The target here is a DUF971 domain-containing protein from a Chloroflexota bacterium. The binder is an antibody Fv, a heavy-chain and a light-chain variable domain, with each chain numbered sequentially from its first residue.

Target: MMEITWEDGTRSTYSGEQLRWACPCAECRGEAGMAGRLSRVKSLSDAELKIRDVTLVGQYALQIAFESGHATGIYTFSLLRHLMT

Starting design, heavy chain then light chain: VH: DVQLQESGPSLVKPSQTLSLTCSVTGDSVSRRAWSWIRKFPGNRLEYMGYVNAGDYTDYNPSLKSRISITRDTSKNQYYLDLNSVTTEDTATYYCANGLSEYWGQGTLVTVSA VL: DIVLTQSPATLSVTPGNSVSLSCRASQSILFSLHWYQQKSHESPRLLIKYASNRASGIPSRFRGRGRGTRFRLSINSVETEDFGMYFCQQIFLDPYTFGGGTKLEIK

Predicted starting complex, target first:
């Protein structure tokens, strides 16, 4: 689970599963007309869904690394606001 | 499947408030971000703003404090209020999810004396 | 706001030929660009997500590419149903601005 406390004091929580399936990177979403990996699989392993690390990117985004080694997703704070459930 | 449908008046007088409703089926308004987008005569699209699952809103600065986006989760609807309209607000108004993947049919609103 | 500049404004083509449409962003938006088609009296139709991922049901003749500030939409062997407006949209930073559009018309 990842939790964000926003500057207005509200909190958002995100599961590794939610973040992995929403990964905006080229491998997950597709590139050059090729279907992305996430559109080609039915399920992901526990390691692919488990958050290992979270790193700030500038002042606008988070880079999220998963236990599987997948770390190419850059989640803007705007995207994270939109992903809140 | 998710469907969005706009409803509201097609004619609004200058200085009045334009009020539109988006009715959502196939998904819950409470669980996602939902947006309003408008298309002006001449094919220019403008992202107006959104409301998310936590009631956080973000509005296009071009609309300043004239815009309000709210929701009623019991009716599975969300709303646009645009205050103090002028003829320059004449446009087709669309509701859409926050990342603009699903769109309503659009409703033309004319602002005229 | 992030400005998206689409070119050309109008593109005339004979069906069967291929075309490429350009969208340039005023700053890097990584891969966060969507492409839409809009025909007269219809809502925009999502074609491409995140620069290159075709939306469900979109024919393979539509291909997106690019990253950062320069993006292109290619349509191989244009069909008569492809004529209309094409818009790009960035979904990197609020507000999620659109380009001015490219009109694809029959030559």
């Amino acid at each position: 689970m990842m939790e964000i406390t926003w500057e207005d004091g509200t909190r958002s929580t995100y599961s590794g599963e939610q973040l992995r399936w929403a990964c905006p990177c080229a491998e997950c979403r597709g590139e050059a007309g090729m279907a992305g990996r996430l559109s080609r699989v039915k399920s992901l392993s526990d390691a692919e869904l488990k958050i290992r690390d979270v790193t700030l990117v500038g002042q606008y985004a988070l880079q999220i690394a998963f236990e599987s080694g997948h770390a190419t997703g850059i989640y803007t704070f705007s995207l994270l606001r939109h992903l809140m459930t | 499947d998710v469907q969005l449908q706009e409803s509201g008046p097609s004619l609004v007088k200058p200085s009045q408030t334009l009020s539109l409703t988006c009715s959502v089926t196939g998904d819950s308004v409470s669980r996602r971000a939902w947006s309003w987008i408008r298309k002006f005569p001449g094919n220019r699209l403008e992202y107006m703003g959104y409301v998310n699952a936590g009631d956080y809103t973000d509005y296009n600065p071009s609309l300043k404090s004239r815009i309000s986006i709210t929701r009623d989760t019991s009716k599975n609807q969300y709303y646009l209020d645009l205050n103090s309209v002028t003829t320059e607000d004449t446009a087709t108004y669309y509701c859409a999810n926050g990342l603009s993947e699903y769109w309503g049919q659009g409703t033309l609103v004319t602002v005229s004396a | 706001d992030i400005v998206l500049t689409q070119s050309p404004a109008t593109l005339s083509v004979t069906p069967g030929n291929s075309v490429s449409l350009s969208c340039r962003a005023s700053q890097s938006i990584l891969f966060s660009l969507h492409w839409y088609q809009q025909k007269s009296h219809e809502s925009p139709r999502l074609l491409i997500k995140y620069a290159s991922n075709r939306a469900s049901g979109i024919p393979s003749r539509f291909r997106g590419r690019g990253r950062g500030t320069r993006f292109r939409l290619s349509i191989n062997s244009v069909e008569t149903e492809d004529f209309g407006m094409y818009f790009c949209q960035q979904i990197f930073l609020d507000p999620y601005t659109f380009g001015g559009g490219t009109k694809l018309e029959i030559k």

Both chains touch the target. The heavy chain sits over the target's C-terminal end: Ala33, Tyr50 and Leu99 pack against the target's His82, Tyr56 lies on Arg81, and Ala53 meets Met84 and Thr85. The light chain covers the rest. Its Tyr50, Ser52, Asn53 and Arg54 line up along the target's loop from Arg29 to Ala32, Phe31 rests on Ala26, and Phe92, Asp94 and Tyr96 reach Tyr60, Thr76, Ser78 and His82. Structures and binding changes alike are computed predictions; nothing here has been measured.

Problem: Do the mutations S32A and D94E, both in the light chain, hurt the binder's binding?

Solution: Yes, the prediction is a large loss, so the starting design remains the best design so far. Ser32, in the first light-chain loop, has no steady contact to lose. Asp94, in the third, hydrogen-bonds to the target's Ser78. Glutamate keeps the negative charge but is longer, and may not fit the same space. That is only an inference, as the mutant's modelled placement is too uncertain to read contacts from.

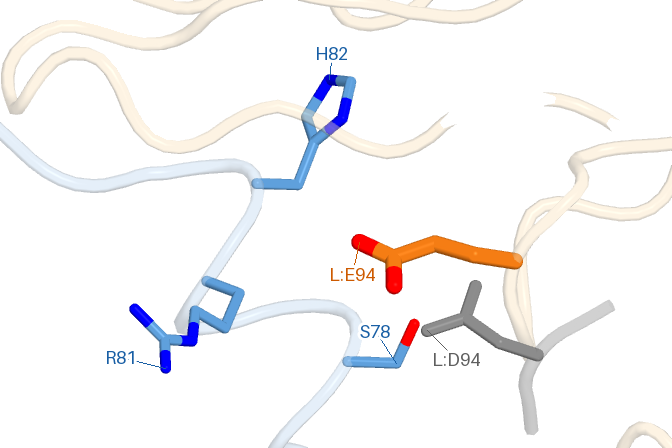
Light-chain D94E near the target's Ser78, Arg81 and His82, with the old side chain in gray, the new one in orange and the target in blue. Only one of the repeated predictions is pictured each time, with dashes for its possible hydrogen bonds; the text goes by what most predictions agree on, which may be fewer bonds.

Problem: Is the mutant with heavy-chain G98S, light-chain F31N and light-chain S32F a poorer binder of the target than the best design so far?

Solution: No, it is predicted to be a better binder, and it becomes the best design so far. In the third heavy-chain loop, Gly98 has little contact with the target's His82; Ser98 packs there and hydrogen-bonds to it. In the first light-chain loop, Phe31 gives up its packing on Ala26, while Asn31 hydrogen-bonds to the backbone of Pro24. Next door, Ser32 touches nothing steadily, but Phe32 packs on Pro24, Thr76 and Leu79. An aromatic ring plausibly suits that partly greasy patch better than a small polar group, though the three mutations can't be credited separately.

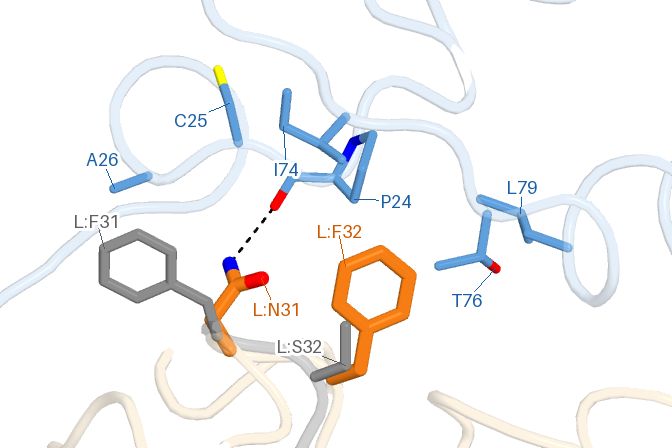
Light-chain F31N and S32F beside the target's Pro24, Cys25, Ala26, Ile74, Thr76 and Leu79.

Problem: Could you say whether, after heavy-chain Y56K, heavy-chain L99T and light-chain S52L, the binder attaches to the target better than before?

Solution: No, it is predicted to attach less well, and the best design so far is kept. Heavy-chain Tyr56 packs on the target's Arg81; Lys56 moves to Met84 instead. Heavy-chain Leu99 packs on Leu79 and His82, and Thr99 has no steady contact. Light-chain Ser52 loses its hydrogen bond to the backbone of Gly30, although Leu52 packs on Glu31 and pairs backbone to backbone with Ala32. A likely factor is the lost greasy surface at position 99, but the mutations came together.

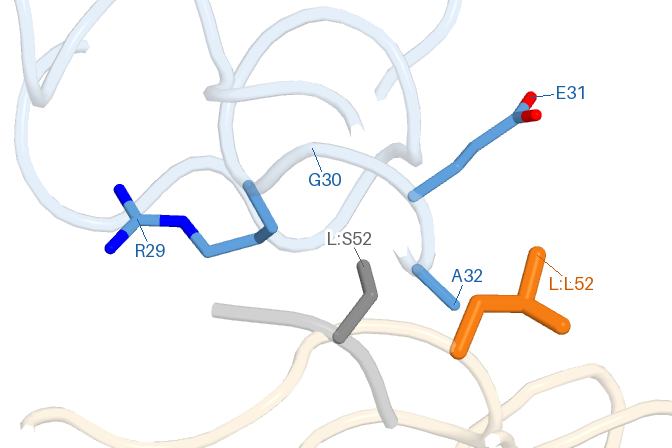
Light-chain S52L along the target's Arg29, Gly30, Glu31 and Ala32.

Problem: What's the binding verdict on light-chain D94L with light-chain Y96W?

Solution: Unfavorable: much weaker binding is predicted, and the best design so far stands. Both residues sit in the third light-chain loop, and both hydrogen-bond to the target's Ser78 and His82; Tyr96 also packs on His82. Leucine cannot make a side-chain hydrogen bond, which may explain part of the loss. The mutant has no reliable modelled placement, so the fate of Trp96 is unknown.

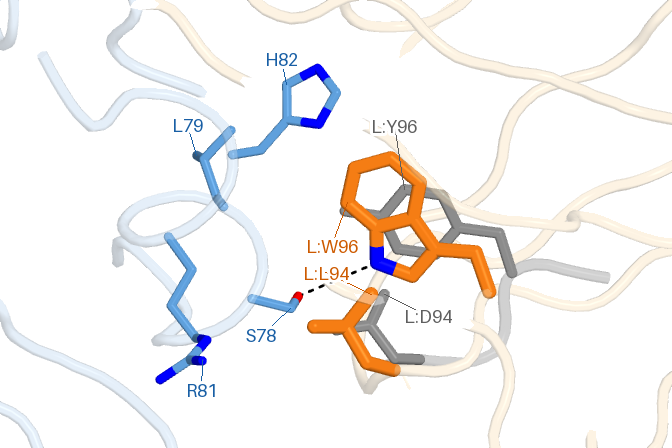
Light-chain Y96W and D94L near the target's Ser78, Leu79, Arg81 and His82.

Problem: If light-chain F32Y and light-chain N53A were made, would binding to the target suffer?

Solution: No, binding is predicted to improve, and this mutant becomes the best design so far. Tyr32 keeps the packing of Phe32 on the target's Pro24, Thr76 and Leu79, and adds hydrogen bonds to the backbone of Ile74 and Thr76. In the second light-chain loop, Asn53 packs on Arg29 and hydrogen-bonds to Ser39; Ala53 gives up that bond but packs on Arg29 and Gly30. Contacts are gained at one position and traded at the other, so they don't settle which mutation matters.

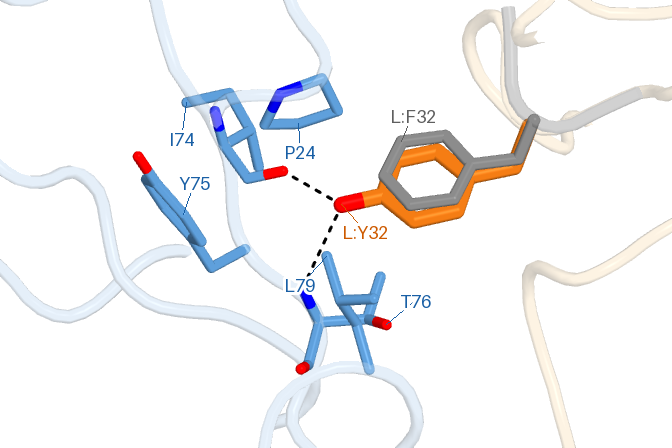
Light-chain F32Y facing the target's Pro24, Ile74, Tyr75, Thr76 and Leu79.

Problem: Does pairing heavy-chain G54K with light-chain Y32F hurt the binder's binding?

Solution: No, binding is predicted to be essentially unchanged, so the best design so far is not replaced. In the second heavy-chain loop, Gly54 has almost no contact with the target's Met84, while Lys54 packs on it. Phe32 loses the two backbone hydrogen bonds of Tyr32 and its packing on Leu79, but still covers Pro24 and Thr76. The ring survives the swap, which may be why so little changes.

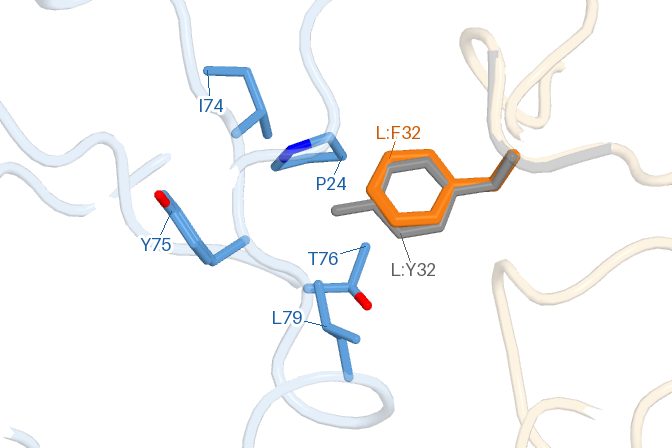
Light-chain Y32F, shown with the target's Pro24, Ile74, Tyr75, Thr76 and Leu79.

Problem: Is the mutant with heavy-chain G54K, heavy-chain S100T and light-chain Y32F a poorer binder of the target than the best design so far?

Solution: No, it is predicted to be an equivalent binder, and the best design so far stays in place. Lys54 now packs on the target's Met84 and Thr85 and hydrogen-bonds to the backbone of Thr85. Position 100, in the third heavy-chain loop, has no steady contact as serine or threonine. Phe32 again keeps Pro24 and Thr76 while losing the tyrosine's hydrogen bonds. The new lysine contacts bring no clear predicted benefit in this combination.

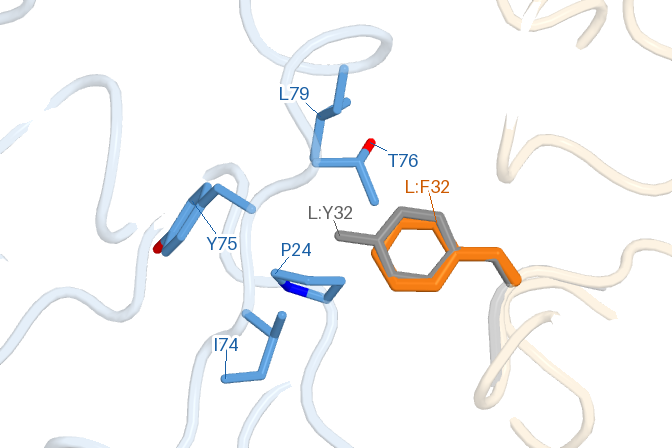
Light-chain Y32F in the mutant that also carries G54K and S100T, with the target's Pro24, Ile74, Tyr75, Thr76 and Leu79.

Problem: With heavy-chain Y50S, light-chain S52R and light-chain A53Y in place, does the binder attach to the target better than before?

Solution: No, it is predicted to attach far less well, and the best design so far is unchanged. Heavy-chain Tyr50 packs on the target's His82, a surface that a small serine can hardly replace. Light-chain Ser52 hydrogen-bonds to the backbone of Gly30 and packs on Glu31, and Ala53 lies on Arg29 and Gly30. Two much larger side chains may crowd that loop. The mutant's placement is too uncertain to show which change does the damage.

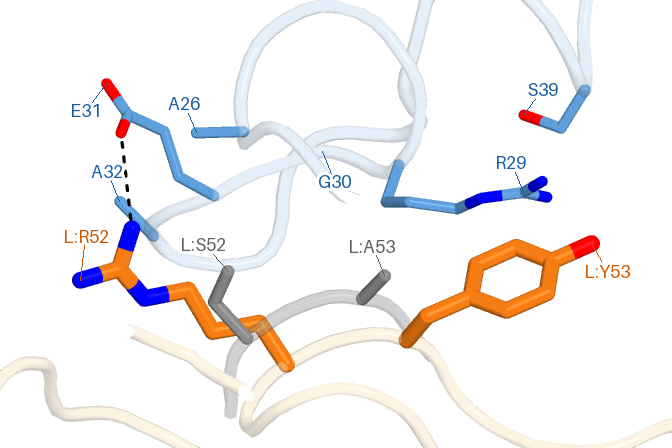
Light-chain A53Y and S52R around the target's Ala26, Arg29, Gly30, Glu31, Ala32 and Ser39.

Problem: What's the binding verdict on heavy-chain S30A together with light-chain Y32F?

Solution: Indifferent: no real change is predicted, and the best design so far carries on. Heavy-chain position 30, in the first loop, makes no steady contact with the target before or after. Phe32 keeps all of Tyr32's packing, on Pro24, Thr76 and Leu79, and loses only the hydrogen bonds to the backbone of Ile74 and Thr76. Those bonds seem to add little beyond what the ring supplies.

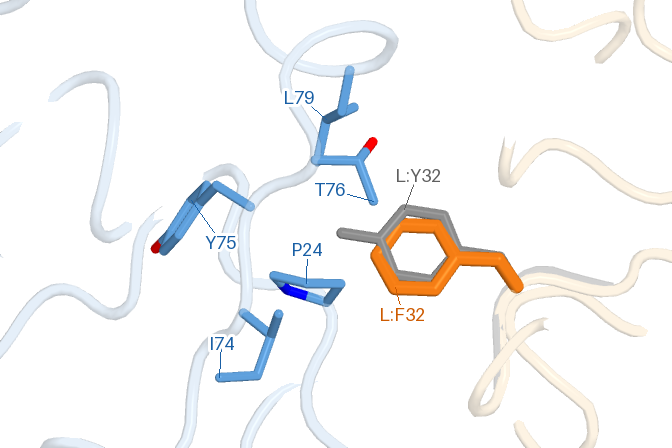
Light-chain Y32F in the mutant that also carries S30A, near the target's Pro24, Ile74, Tyr75, Thr76 and Leu79.

Problem: If heavy-chain S98G, light-chain N31F and light-chain Y32S were made, would binding to the target suffer?

Solution: Yes, binding is predicted to suffer badly, and the best design so far is retained. Gly98 loses the hydrogen bond to the target's His82 and nearly all the packing there. Phe31 returns to Ala26 but gives up the bond to the backbone of Pro24. Ser32 has no steady contact where Tyr32 had packing and hydrogen bonds. A new hydrogen bond from the backbone of light-chain Phe92 to Thr76 does not make up for this. Losing the ring at position 32 is a plausible part of the cost, but not an isolated one.

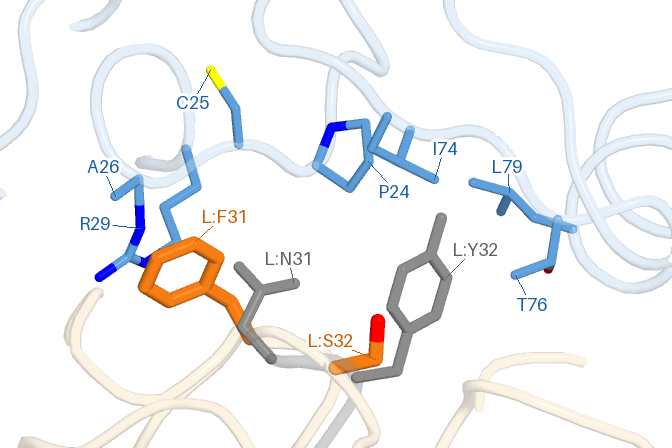
Light-chain Y32S and N31F by the target's Pro24, Cys25, Ala26, Arg29, Ile74, Thr76 and Leu79.

Problem: Do heavy-chain S98N, light-chain N31Y and light-chain S52A hurt the binder's binding?

Solution: Yes, weaker binding is predicted, and the best design so far holds. Asn98 has little contact with the target's His82, where Ser98 both packs and hydrogen-bonds. Ala52 still packs on Glu31 but cannot make the hydrogen bond to the backbone of Gly30. Tyr31 does find contacts, packing on Pro24 and Cys25 and bonding to the backbone of Ile74. Elsewhere, light-chain Asp94 loses its bond to His82. The weakened hold on His82 may outweigh the gains, though no single mutation can be blamed.

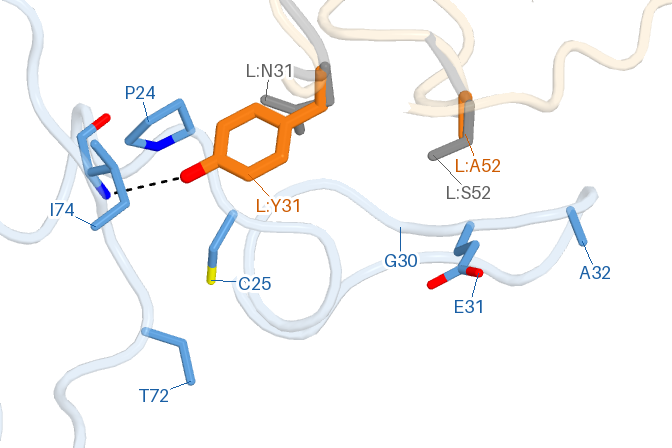
Light-chain N31Y and S52A with the target's Pro24, Cys25, Gly30, Glu31, Ala32, Thr72 and Ile74.

Problem: Is the mutant with heavy-chain D55L and light-chain Y32F a poorer binder of the target than the best design so far?

Solution: No, an equivalent binder is predicted, and the best design so far stays. Heavy-chain position 55, in the second loop, has no steady contact with the target as aspartate or as leucine. Phe32 keeps its packing on Pro24 and Thr76, without the hydrogen bonds or the contact with Leu79. Once more, the retained ring may be what counts.

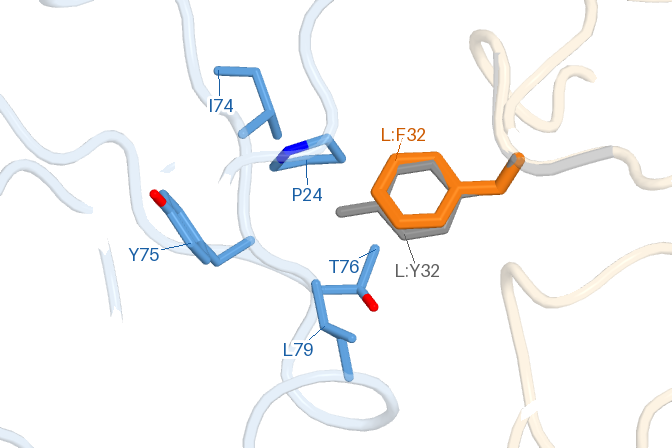
Light-chain Y32F in the mutant that also carries D55L, beside the target's Pro24, Ile74, Tyr75, Thr76 and Leu79.

Problem: Could you say whether heavy-chain S30A plus heavy-chain D55L makes the binder attach to the target better than before?

Solution: No, the prediction is about the same as before, and the best design so far is not replaced. Neither position has a steady contact with the target, before or after. Changing side chains that don't touch the target would be expected to matter little here.

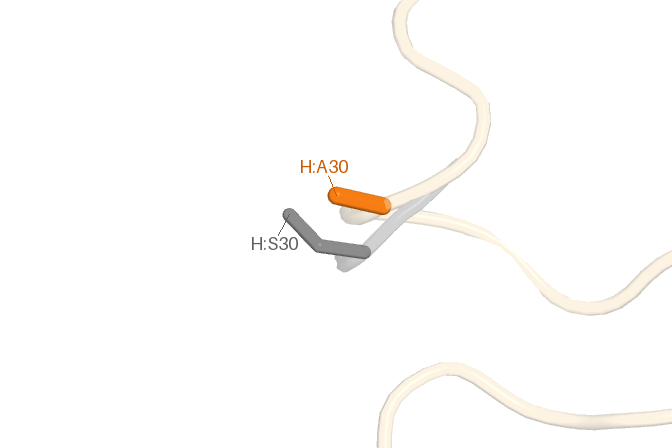
Heavy-chain S30A, with no target residue close enough to be drawn.

Problem: What's the binding verdict on heavy-chain Y50W, heavy-chain S98L and light-chain Y96S?

Solution: Unfavorable: much weaker binding is predicted, and the best design so far is kept. Trp50 actually gains contacts, packing on the target's Arg81 and His82 and hydrogen-bonding to His82. Leu98 still packs on His82 but loses serine's hydrogen bond. Ser96 has no steady contact, where Tyr96 hydrogen-bonds to Ser78 and His82 and packs on His82. Serine is too small to replace that aromatic surface, a likely contributor among three simultaneous changes.

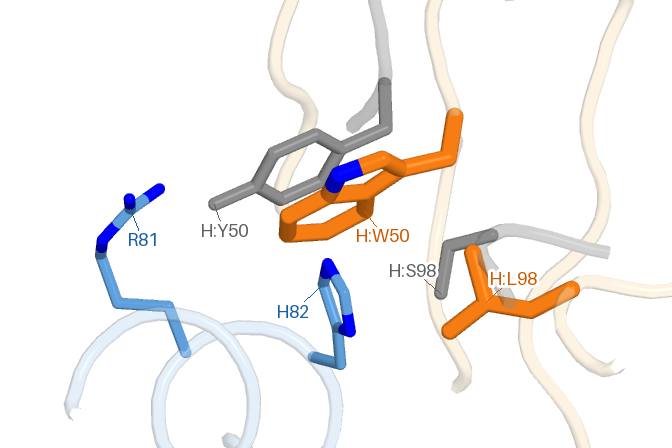
Heavy-chain Y50W and S98L against the target's Arg81 and His82.

Problem: If heavy-chain Y56E, light-chain S52N and light-chain Y96D were made, would binding to the target suffer?

Solution: Yes, a large loss of binding is predicted, and the best design so far remains. Heavy-chain Tyr56 packs on the target's Arg81, light-chain Ser52 holds Gly30 and Glu31, and light-chain Tyr96 anchors on Ser78 and His82. Aspartate lacks the aromatic ring that packs at position 96, which may be costly. No reliable placement is modelled for the mutant, so the three effects can't be separated.

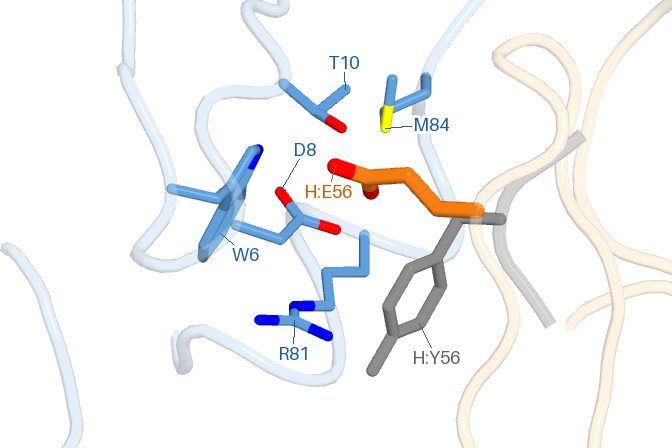
Heavy-chain Y56E near the target's Trp6, Asp8, Thr10, Arg81 and Met84.

Problem: Does heavy-chain G54K with light-chain I91L hurt the binder's binding?

Solution: No, it is predicted to help, and this mutant becomes the best design so far. Lys54 packs on the target's Met84, where Gly54 has almost no contact. Light-chain position 91, in the third loop, has no steady contact as isoleucine or leucine. The contacts don't fully explain the gain: G54K brought no clear change in two earlier mutants, both of which also carried Y32F.

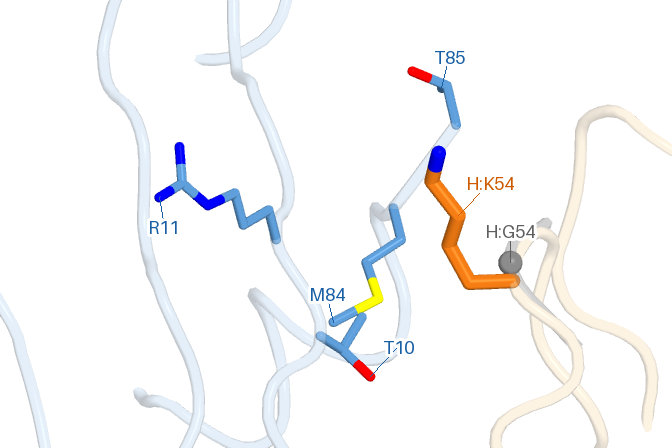
Heavy-chain G54K by the target's Thr10, Arg11, Met84 and Thr85.

That last mutant is the overall best, with predicted binding far stronger than the starting design's. It carries G54K and G98S in the heavy chain, and F31N, S32Y, N53A and I91L in the light chain.

Final design, heavy chain then light chain: VH: DVQLQESGPSLVKPSQTLSLTCSVTGDSVSRRAWSWIRKFPGNRLEYMGYVNAKDYTDYNPSLKSRISITRDTSKNQYYLDLNSVTTEDTATYYCANSLSEYWGQGTLVTVSA VL: DIVLTQSPATLSVTPGNSVSLSCRASQSILNYLHWYQQKSHESPRLLIKYASARASGIPSRFRGRGRGTRFRLSINSVETEDFGMYFCQQLFLDPYTFGGGTKLEIK

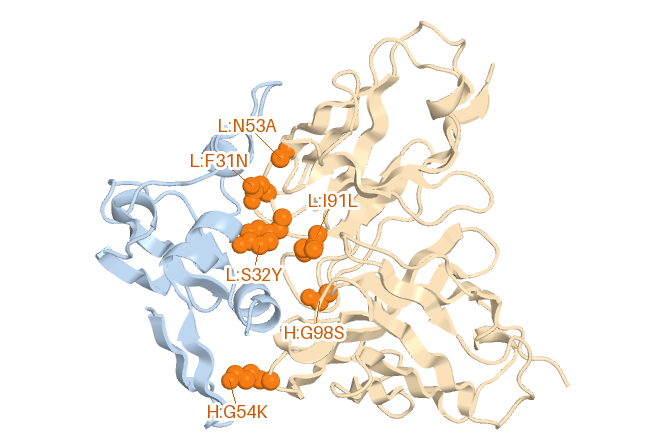
The whole final complex, with the target in pale blue, the binder in pale orange and the side chains that differ from the start as orange spheres.

What the predictions favor is a binder that grips the target's His82 from both chains. Light-chain position 96 wants tyrosine, which packs and hydrogen-bonds; tryptophan, serine and aspartate all appear in much weaker mutants. Light-chain Asp94 is best left alone, since even glutamate comes with a large loss. On the heavy chain, the predictions favor tyrosine at 50, a small hydroxyl side chain at 98 and greasy leucine at 99.

Light-chain position 32 wants an aromatic ring over Pro24 and Thr76. Tyrosine and phenylalanine look nearly interchangeable, while serine returns in a much weaker mutant. Beside it, Asn31 is favored over phenylalanine or tyrosine. Light-chain Ser52 suits the Gly30 and Glu31 loop: leucine, arginine, alanine and asparagine all come with losses. Nearly all these lessons rest on mutations made together, so they remain leanings rather than proofs.

Heavy-chain positions 30 and 55 tolerate change but offer little. Lysine at heavy-chain 54 is acceptable and possibly useful. The things to avoid are stripping aromatic rings from the contact surface, giving up hydrogen bonds around Ser78 and His82, and forcing bulk against the Arg29 to Glu31 loop.